Mutating a nanobody against a DUF4258 protein

The target is a DUF4258 domain-containing protein from Nitrososphaerota: MSSPKRYSIRLTRHARLRSQQRDISEKQIESIINSPIETVYDPREDNYKSYGLAIHPYTKNQAYLLIVHSKFNTAVWIISVMWTTKGILKRYGFSTI

The starting nanobody, numbered sequentially along its chain, is: DVQLVESGGGVVQPGGSLRLSCVASGYTFDDFIFGWYRQAPGKEREKVAHIYYEGITEYADSAKGRFTISRDESKNTVYLQMNSLRPEDTAAYYCRALRLESFKSYWGQGTLVTVSS

Modelled complex:
Amino acid sequence: MSSPKRYSIRLTRHARLRSQQRDISEKQIESIINSPIETVYDPREDNYKSYGLAIHPYTKNQAYLLIVHSKFNTAVWIISVMWTTKGILKRYGFSTI
Amino acid sequence: DVQLVESGGGVVQPGGSLRLSCVASGYTFDDFIFGWYRQAPGKEREKVAHIYYEGITEYADSAKGRFTISRDESKNTVYLQMNSLRPEDTAAYYCRALRLESFKSYWGQGTLVTVSS
């Protein structure tokens, strides 16, 4: 029952473009992937959604950051990243929101 | 609006080879992750291989060294070259396209691979 940091975090081209467009840093992505508030799994699409709190670079306020990712062996592929709201998180089935 | 059609399955002897093809039609210019999955009777579906936009590939441990996923963008086709086939590779093989913008997967109908003497 070990949970060491043995996985790699990789951004798809799409996720890299979206992070740039939405002013989300790779450090914020890594921080949330390593320590999310909650992660939900979508068995139909075989992907994961993780969320956390991060400081928005323009407003300087905490905001919800959602990361959609896929796992294969020890690689975590970031599919998309976005600033989001409680309402949208509730629609994705998060229980801690 | 993406349709995936697999072909290339069949019956082969142990140690044989097969090349599976997955032709994607519809709107295929969006970024996708393509993959091959398989499901043997009575078992859960399992990942076999993924290929990403940059050409980076990932393989399940059971496939490493024997299977190769590749893509021919000019033909909108994803391949799975399967070498050194074993009876435990017997399964229905499915092509998957995951559209990154919508997080939605599209699946083919599958192609059957049987490895037996």

Every structure and binding change here comes from a computed prediction of each mutant's interface, not from a measurement.

1. Does the E54K mutant bind the target more tightly than the starting design does? Yes, far more tightly, by prediction, and it becomes the working design. Glu54 in CDR2 only grazes target Arg13, and the lysine has no steady partner, so its own contacts do not explain the gain. Elsewhere, binder Tyr37 settles against target Asp46, and binder Tyr53 against target Thr12 and Trp77. Binder Tyr52 and Glu58 lose their hydrogen bonds to that tryptophan, and binder Glu101 loses its salt bridge to target Arg18.

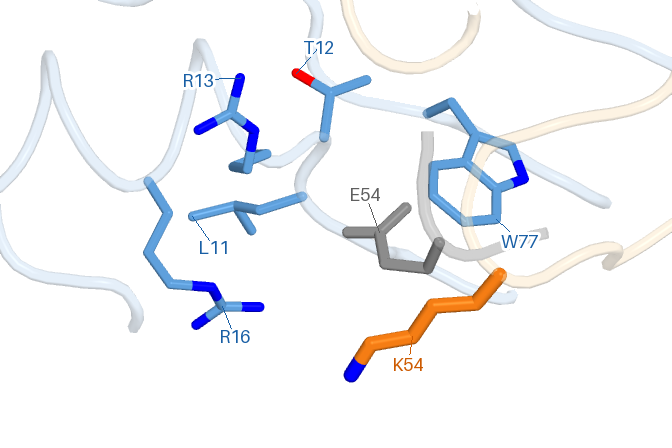
E54K is shown with the old side chain gray, the new one orange and target residues blue, including Arg13, Arg16 and Trp77. Here and below, any dashes link polar atoms that lie close in one sampled model; only those that persist from model to model count as bonds in the text.

2. How does Y52L change binding? It sharply erodes predicted binding, so the tyrosine stays. Tyr52 in CDR2 rests against target Trp77, whereas the leucine mutant cannot be placed reliably on the target. A shorter, branched side chain with no hydroxyl is probably a poor substitute beside the tryptophan.

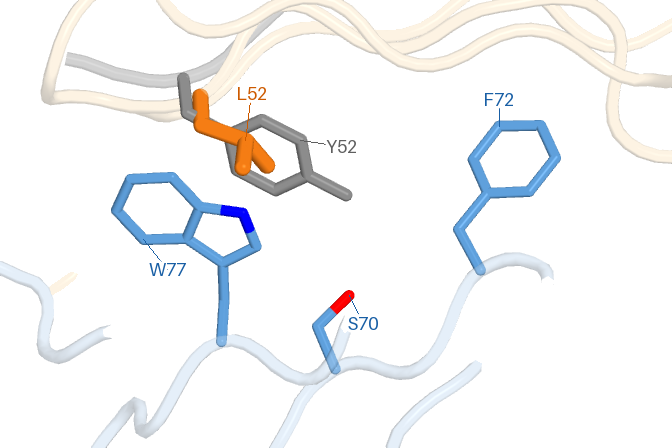
Y52L is laid onto the earlier design's pose, beside target Ser70, Phe72 and Trp77.

3. What happens to binding if E101K is introduced? Predicted binding decreases steeply, and the mutation is dropped. In the working design, Glu101 of CDR3 only brushes target His14, although it pairs with target Arg18 in the starting design. The lysine mutant has no dependable binding position. A plausible cause is repulsion between the new positive charge and that arginine.

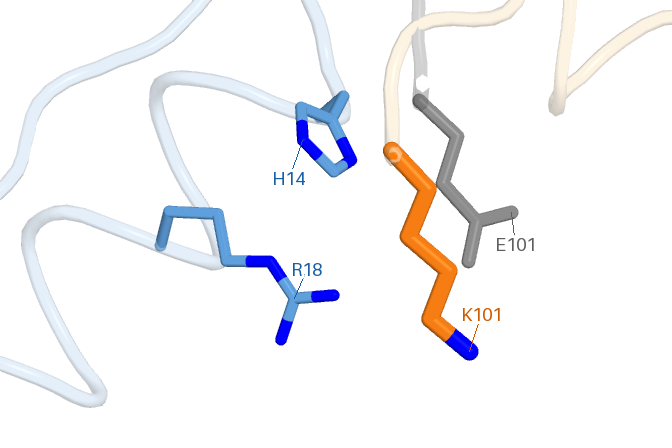
E101K appears with target His14 and Arg18.

4. Does E58F favor binding or disfavor it? The prediction is that it strongly disfavors binding, so the working design is unchanged. Glu58 in CDR2 lies against target Phe72 and Ala75. These nonpolar neighbors might seem to suit phenylalanine, yet no convincing complex emerges. The rigid ring may fit badly where a flexible side chain with a polar tip is accommodated.

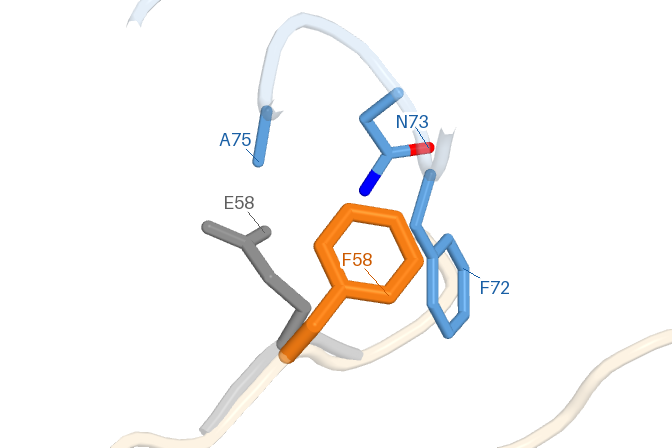
E58F is overlaid on the earlier design's pose, with target Phe72, Asn73 and Ala75.

5. Does the I56L mutant bind more tightly than the working design? No, it is predicted to bind less tightly and is set aside. Ile56 in CDR2 touches target Arg10 and Trp77, while leucine keeps only the tryptophan contact. The two side chains are equal in size and both nonpolar, which suggests that shape matters here: isoleucine branches next to the backbone, and leucine one carbon farther out.

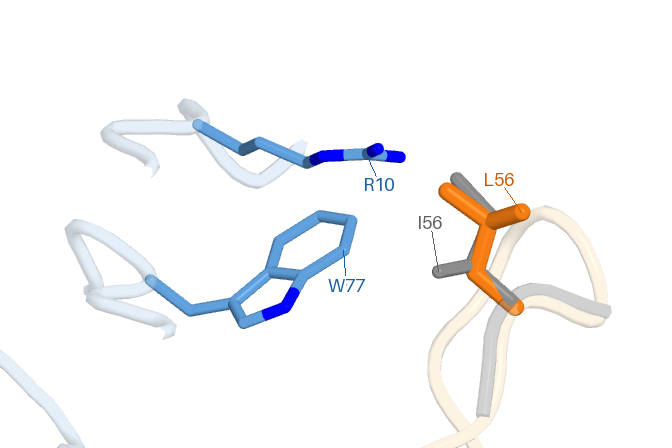
I56L is drawn beside target Arg10 and Trp77.

6. What does H50M do to binding? It erodes modelled binding severely, and the histidine is kept. His50 in CDR2 sits against target Phe72, and with methionine the nanobody's placement becomes uncertain. A flat ring may support the phenylalanine in a way that a flexible chain cannot, though there are no reliable new contacts to confirm this.

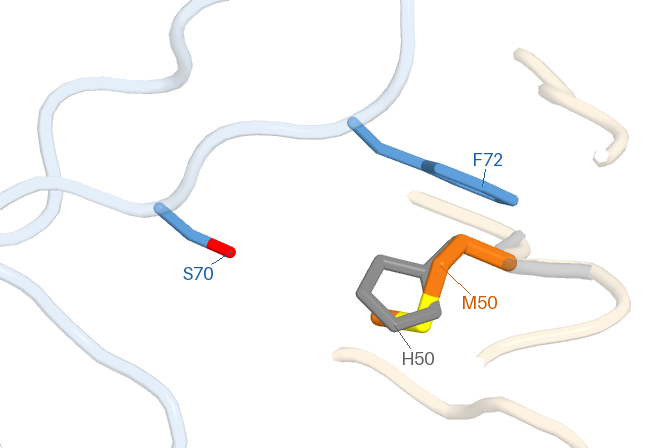
H50M is shown with target Ser70 and Phe72.

7. Suppose Y53D is introduced: what happens to binding? Predicted binding increases, and Y53D joins E54K in the working design. Tyr53 in CDR2 leans on target Thr12, Arg13 and Trp77. Aspartate gives up the tryptophan, keeps the other two and adds hydrogen bonds to the backbone of target Arg13 and His14. These residues begin a helix, where exposed backbone NH groups likely welcome a small, negatively charged side chain. Binder Tyr52 and Glu58 also regain their hydrogen bonds to target Trp77, and Glu58 forms a salt bridge with target Arg10. In exchange, binder Tyr37 lets go of target Asp46, and binder Ile56 of target Arg10.

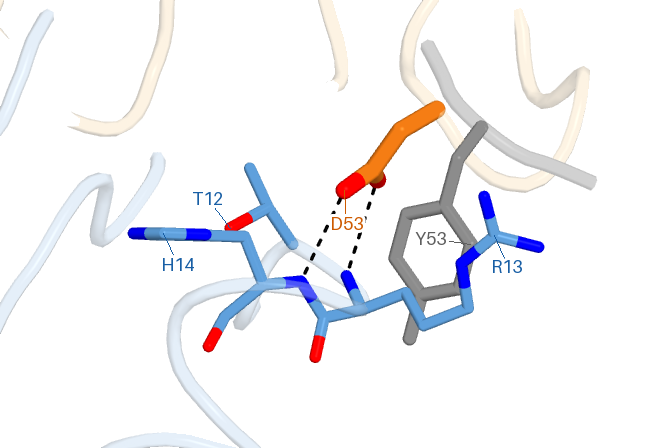
Y53D is shown with the old binder laid onto the new pose, beside target Thr12, Arg13 and His14.

8. Is Y52F favorable or unfavorable for binding? It is computed to be highly unfavorable and is not adopted. Binder Tyr52 now both presses against target Trp77 and hydrogen-bonds to it. Phenylalanine retains the ring contact but lacks the hydroxyl needed for the bond, and a new hydrogen bond from the backbone of binder Phe103 to target Asn47 does not compensate. Taken with Y52L, this suggests that nonpolar contact alone is insufficient here.

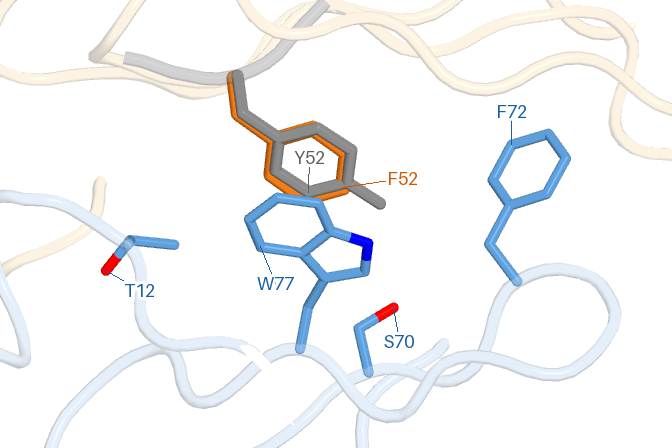
Y52F appears among target Thr12, Ser70, Phe72 and Trp77.

9. Does the E101V mutant hold the target more tightly than the working design does? No, about as tightly, by prediction, so the glutamate remains. Binder Glu101 now touches and hydrogen-bonds to target His14 and forms a salt bridge with target Arg18, whereas valine merely skims both. Those polar bonds seem to add little overall, perhaps because water competes for them. The damage from E101K therefore more likely comes from adding lysine than from removing glutamate.

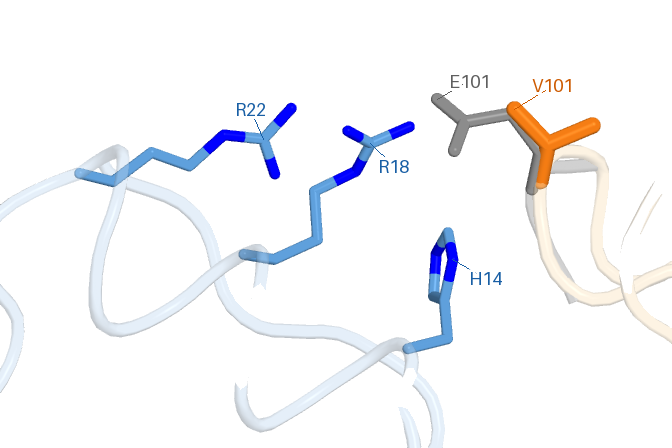
E101V is drawn with target His14, Arg18 and Arg22.

10. How does I33Q affect binding? It greatly erodes predicted binding and is discarded. Ile33 in CDR1 makes only glancing contact with target Thr12 and Ile79, yet the glutamine mutant yields no trustworthy arrangement on the target. Such light contacts do not explain so large a loss. The isoleucine may help hold nearby binder side chains in place, or occupy a spot too sheltered for a polar amide.

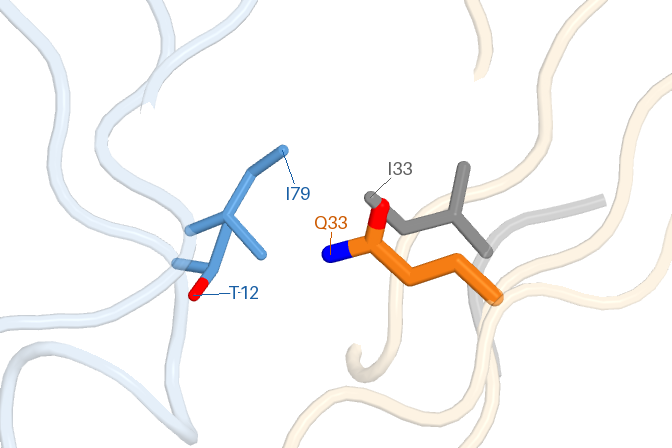
I33Q is shown near target Thr12 and Ile79.

11. What becomes of binding when D53H is introduced? It is predicted to decrease sharply, so the aspartate stays. Binder Asp53 nestles against target Thr12 and Arg13 and hydrogen-bonds to the backbone of target Arg13 and His14. With histidine, no reliable complex is found. This bulkier, mostly neutral ring probably cannot cap the start of the helix as a carboxylate does, in keeping with aspartate's advantage over tyrosine.

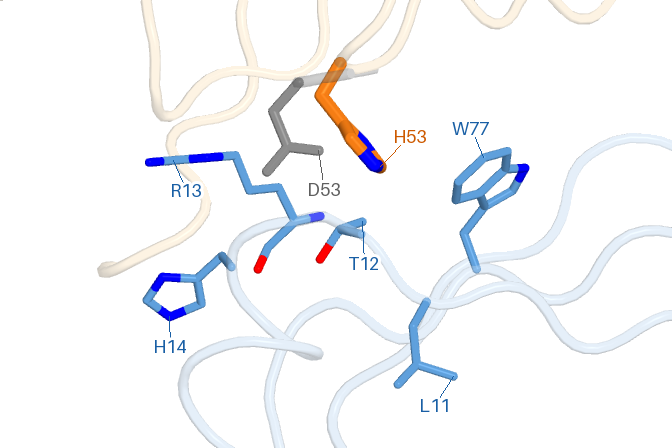
D53H appears with target Leu11, Thr12, Arg13, His14 and Trp77.

12. Does F103E favor binding or work against it? It works against predicted binding and is left behind. Phe103 in CDR3 covers Val68, Ser80 and Met82 on the target's strands. Glutamate still reaches the valine and serine, and hydrogen-bonds to the latter, but loses the methionine. Elsewhere, binder Tyr37 regains target Asp46 and binder Ala60 meets target Phe72. However, binder Tyr52 loses its hydrogen bond to target Trp77, and binder Asp53 loses its packing against target Arg13 and its bond to target His14. A charge on this largely nonpolar patch may shift the whole nanobody.

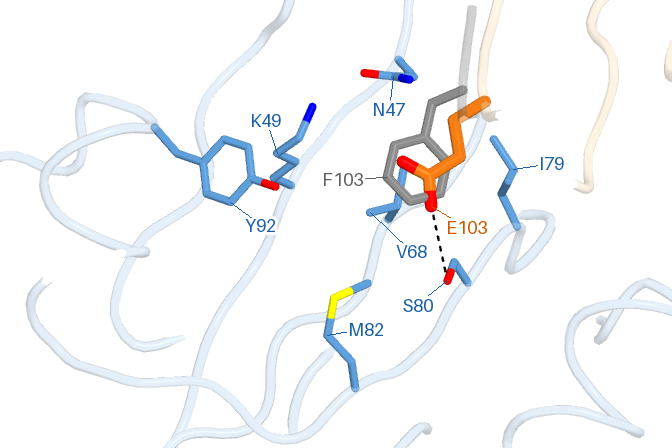
F103E is shown among target residues including Lys49, Val68, Ser80 and Met82.

13. Is the I56V mutant a tighter binder than the working design? No, it is expected to bind about as tightly, and isoleucine is retained. Either side chain at this CDR2 position rests against target Trp77. Valine is smaller but shares isoleucine's branch next to the backbone, so the contrast with I56L suggests that branching matters more than bulk.

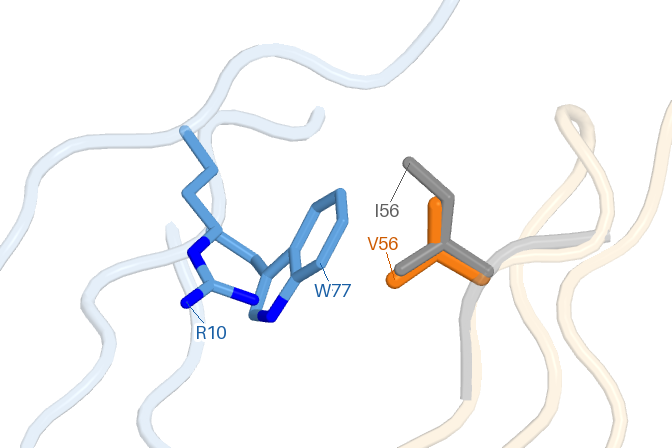
I56V is drawn next to target Arg10 and Trp77.

14. Briefly, how does S105T change binding? It leaves predicted binding roughly as it is, and the serine stays. Ser105 in CDR3 hydrogen-bonds to target Glu45 through both its backbone and its side chain. Threonine preserves these bonds, adds one to the glutamate's backbone and fits against that residue, while the backbone of binder Phe103 bonds to target Asn47. The extra contacts bring no clear benefit, perhaps because serine already supplies what this site needs.

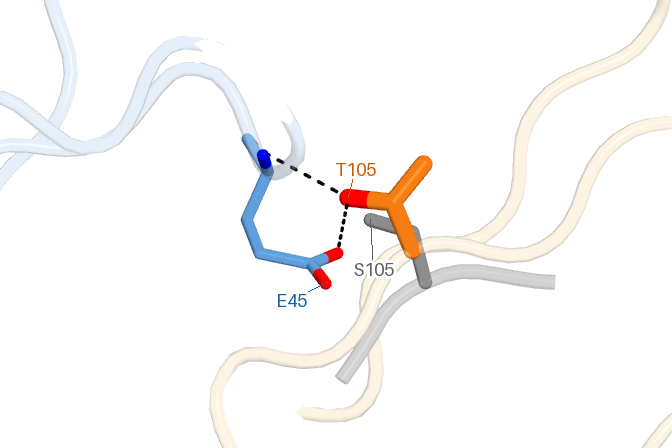
S105T is shown beside target Glu45.

15. If E58S is introduced, what happens to binding? Modelled binding decreases, and the mutation is not kept. Binder Glu58 now forms a salt bridge with target Arg10, hydrogen-bonds to target Trp77 and lies along both that ring and target Phe72. Serine keeps only the phenylalanine contact, presumably being too short to reach the rest. Together with E58F, this points to a need for both reach and a polar, probably acidic, tip.

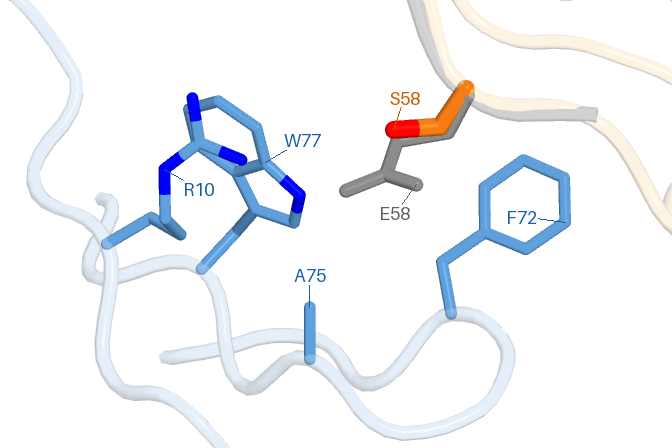
E58S appears with target Arg10, Phe72, Ala75 and Trp77.

16. Does K54D favor binding or disfavor it? It favors binding in the prediction and enters the working design. By now binder Lys54 rests against target Arg13, whereas aspartate only lightly touches target Leu11, Arg13 and Trp77. Binder Glu58 also loses its salt bridge to target Arg10, so the contacts do not account for the gain. Charge alone cannot either, since lysine does far better than glutamate in the first mutant. Side-chain length, or the arrival of neighboring Asp53 on the binder, may matter.

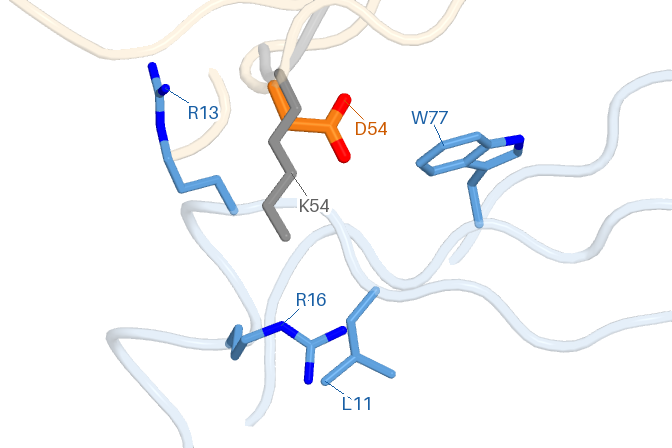
K54D is drawn with target Leu11, Arg13, Arg16 and Trp77.

The best design overall differs from the start by Y53D+E54D and is predicted to bind far more tightly: DVQLVESGGGVVQPGGSLRLSCVASGYTFDDFIFGWYRQAPGKEREKVAHIYDDGITEYADSAKGRFTISRDESKNTVYLQMNSLRPEDTAAYYCRALRLESFKSYWGQGTLVTVSS

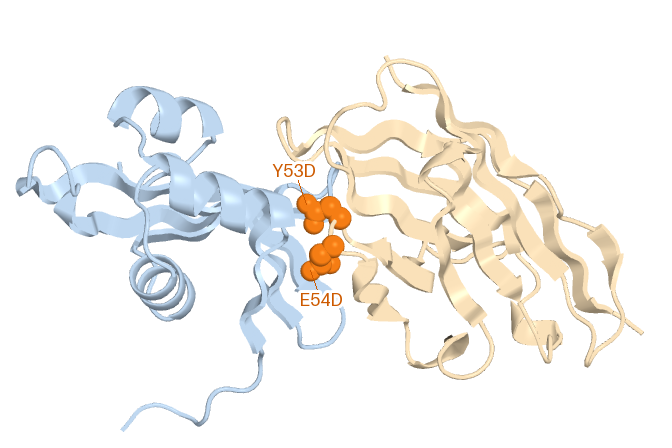
The final complex shows the target in pale blue and the binder in pale orange, with the side chains changed by Y53D+E54D as orange spheres.

What does this target want from a binder? The predictions favor a CDR2 fitted around target Phe72 and Trp77. On the binder, that means histidine at 50, tyrosine with its hydroxyl at 52, isoleucine or valine at 56 and glutamate at 58. They also favor aspartate at 53, bonding to the helix backbone at target Arg13 and His14, and a second aspartate beside it at 54, for reasons that remain unclear.

Beyond CDR2, the predictions favor keeping the binder's nonpolar Ile33, and its Phe103 over target Val68 and Met82. Binder position 101 tolerates glutamate or valine, and 105 serine or threonine. In the final complex, framework Lys47 also pairs with target Asp46, the backbone of binder Tyr59 bonds to target Asn73, and binder Arg96 bonds to the backbone of target Glu45, but no mutant tests these contacts.

The predictions disfavor lysine at binder position 101 near target Arg18, a polar or charged replacement at 33 or 103, and a bulky ring at 53. They also count against methionine at 50, phenylalanine or serine at 58, and even the seemingly mild swaps Y52F and I56L beside target Trp77.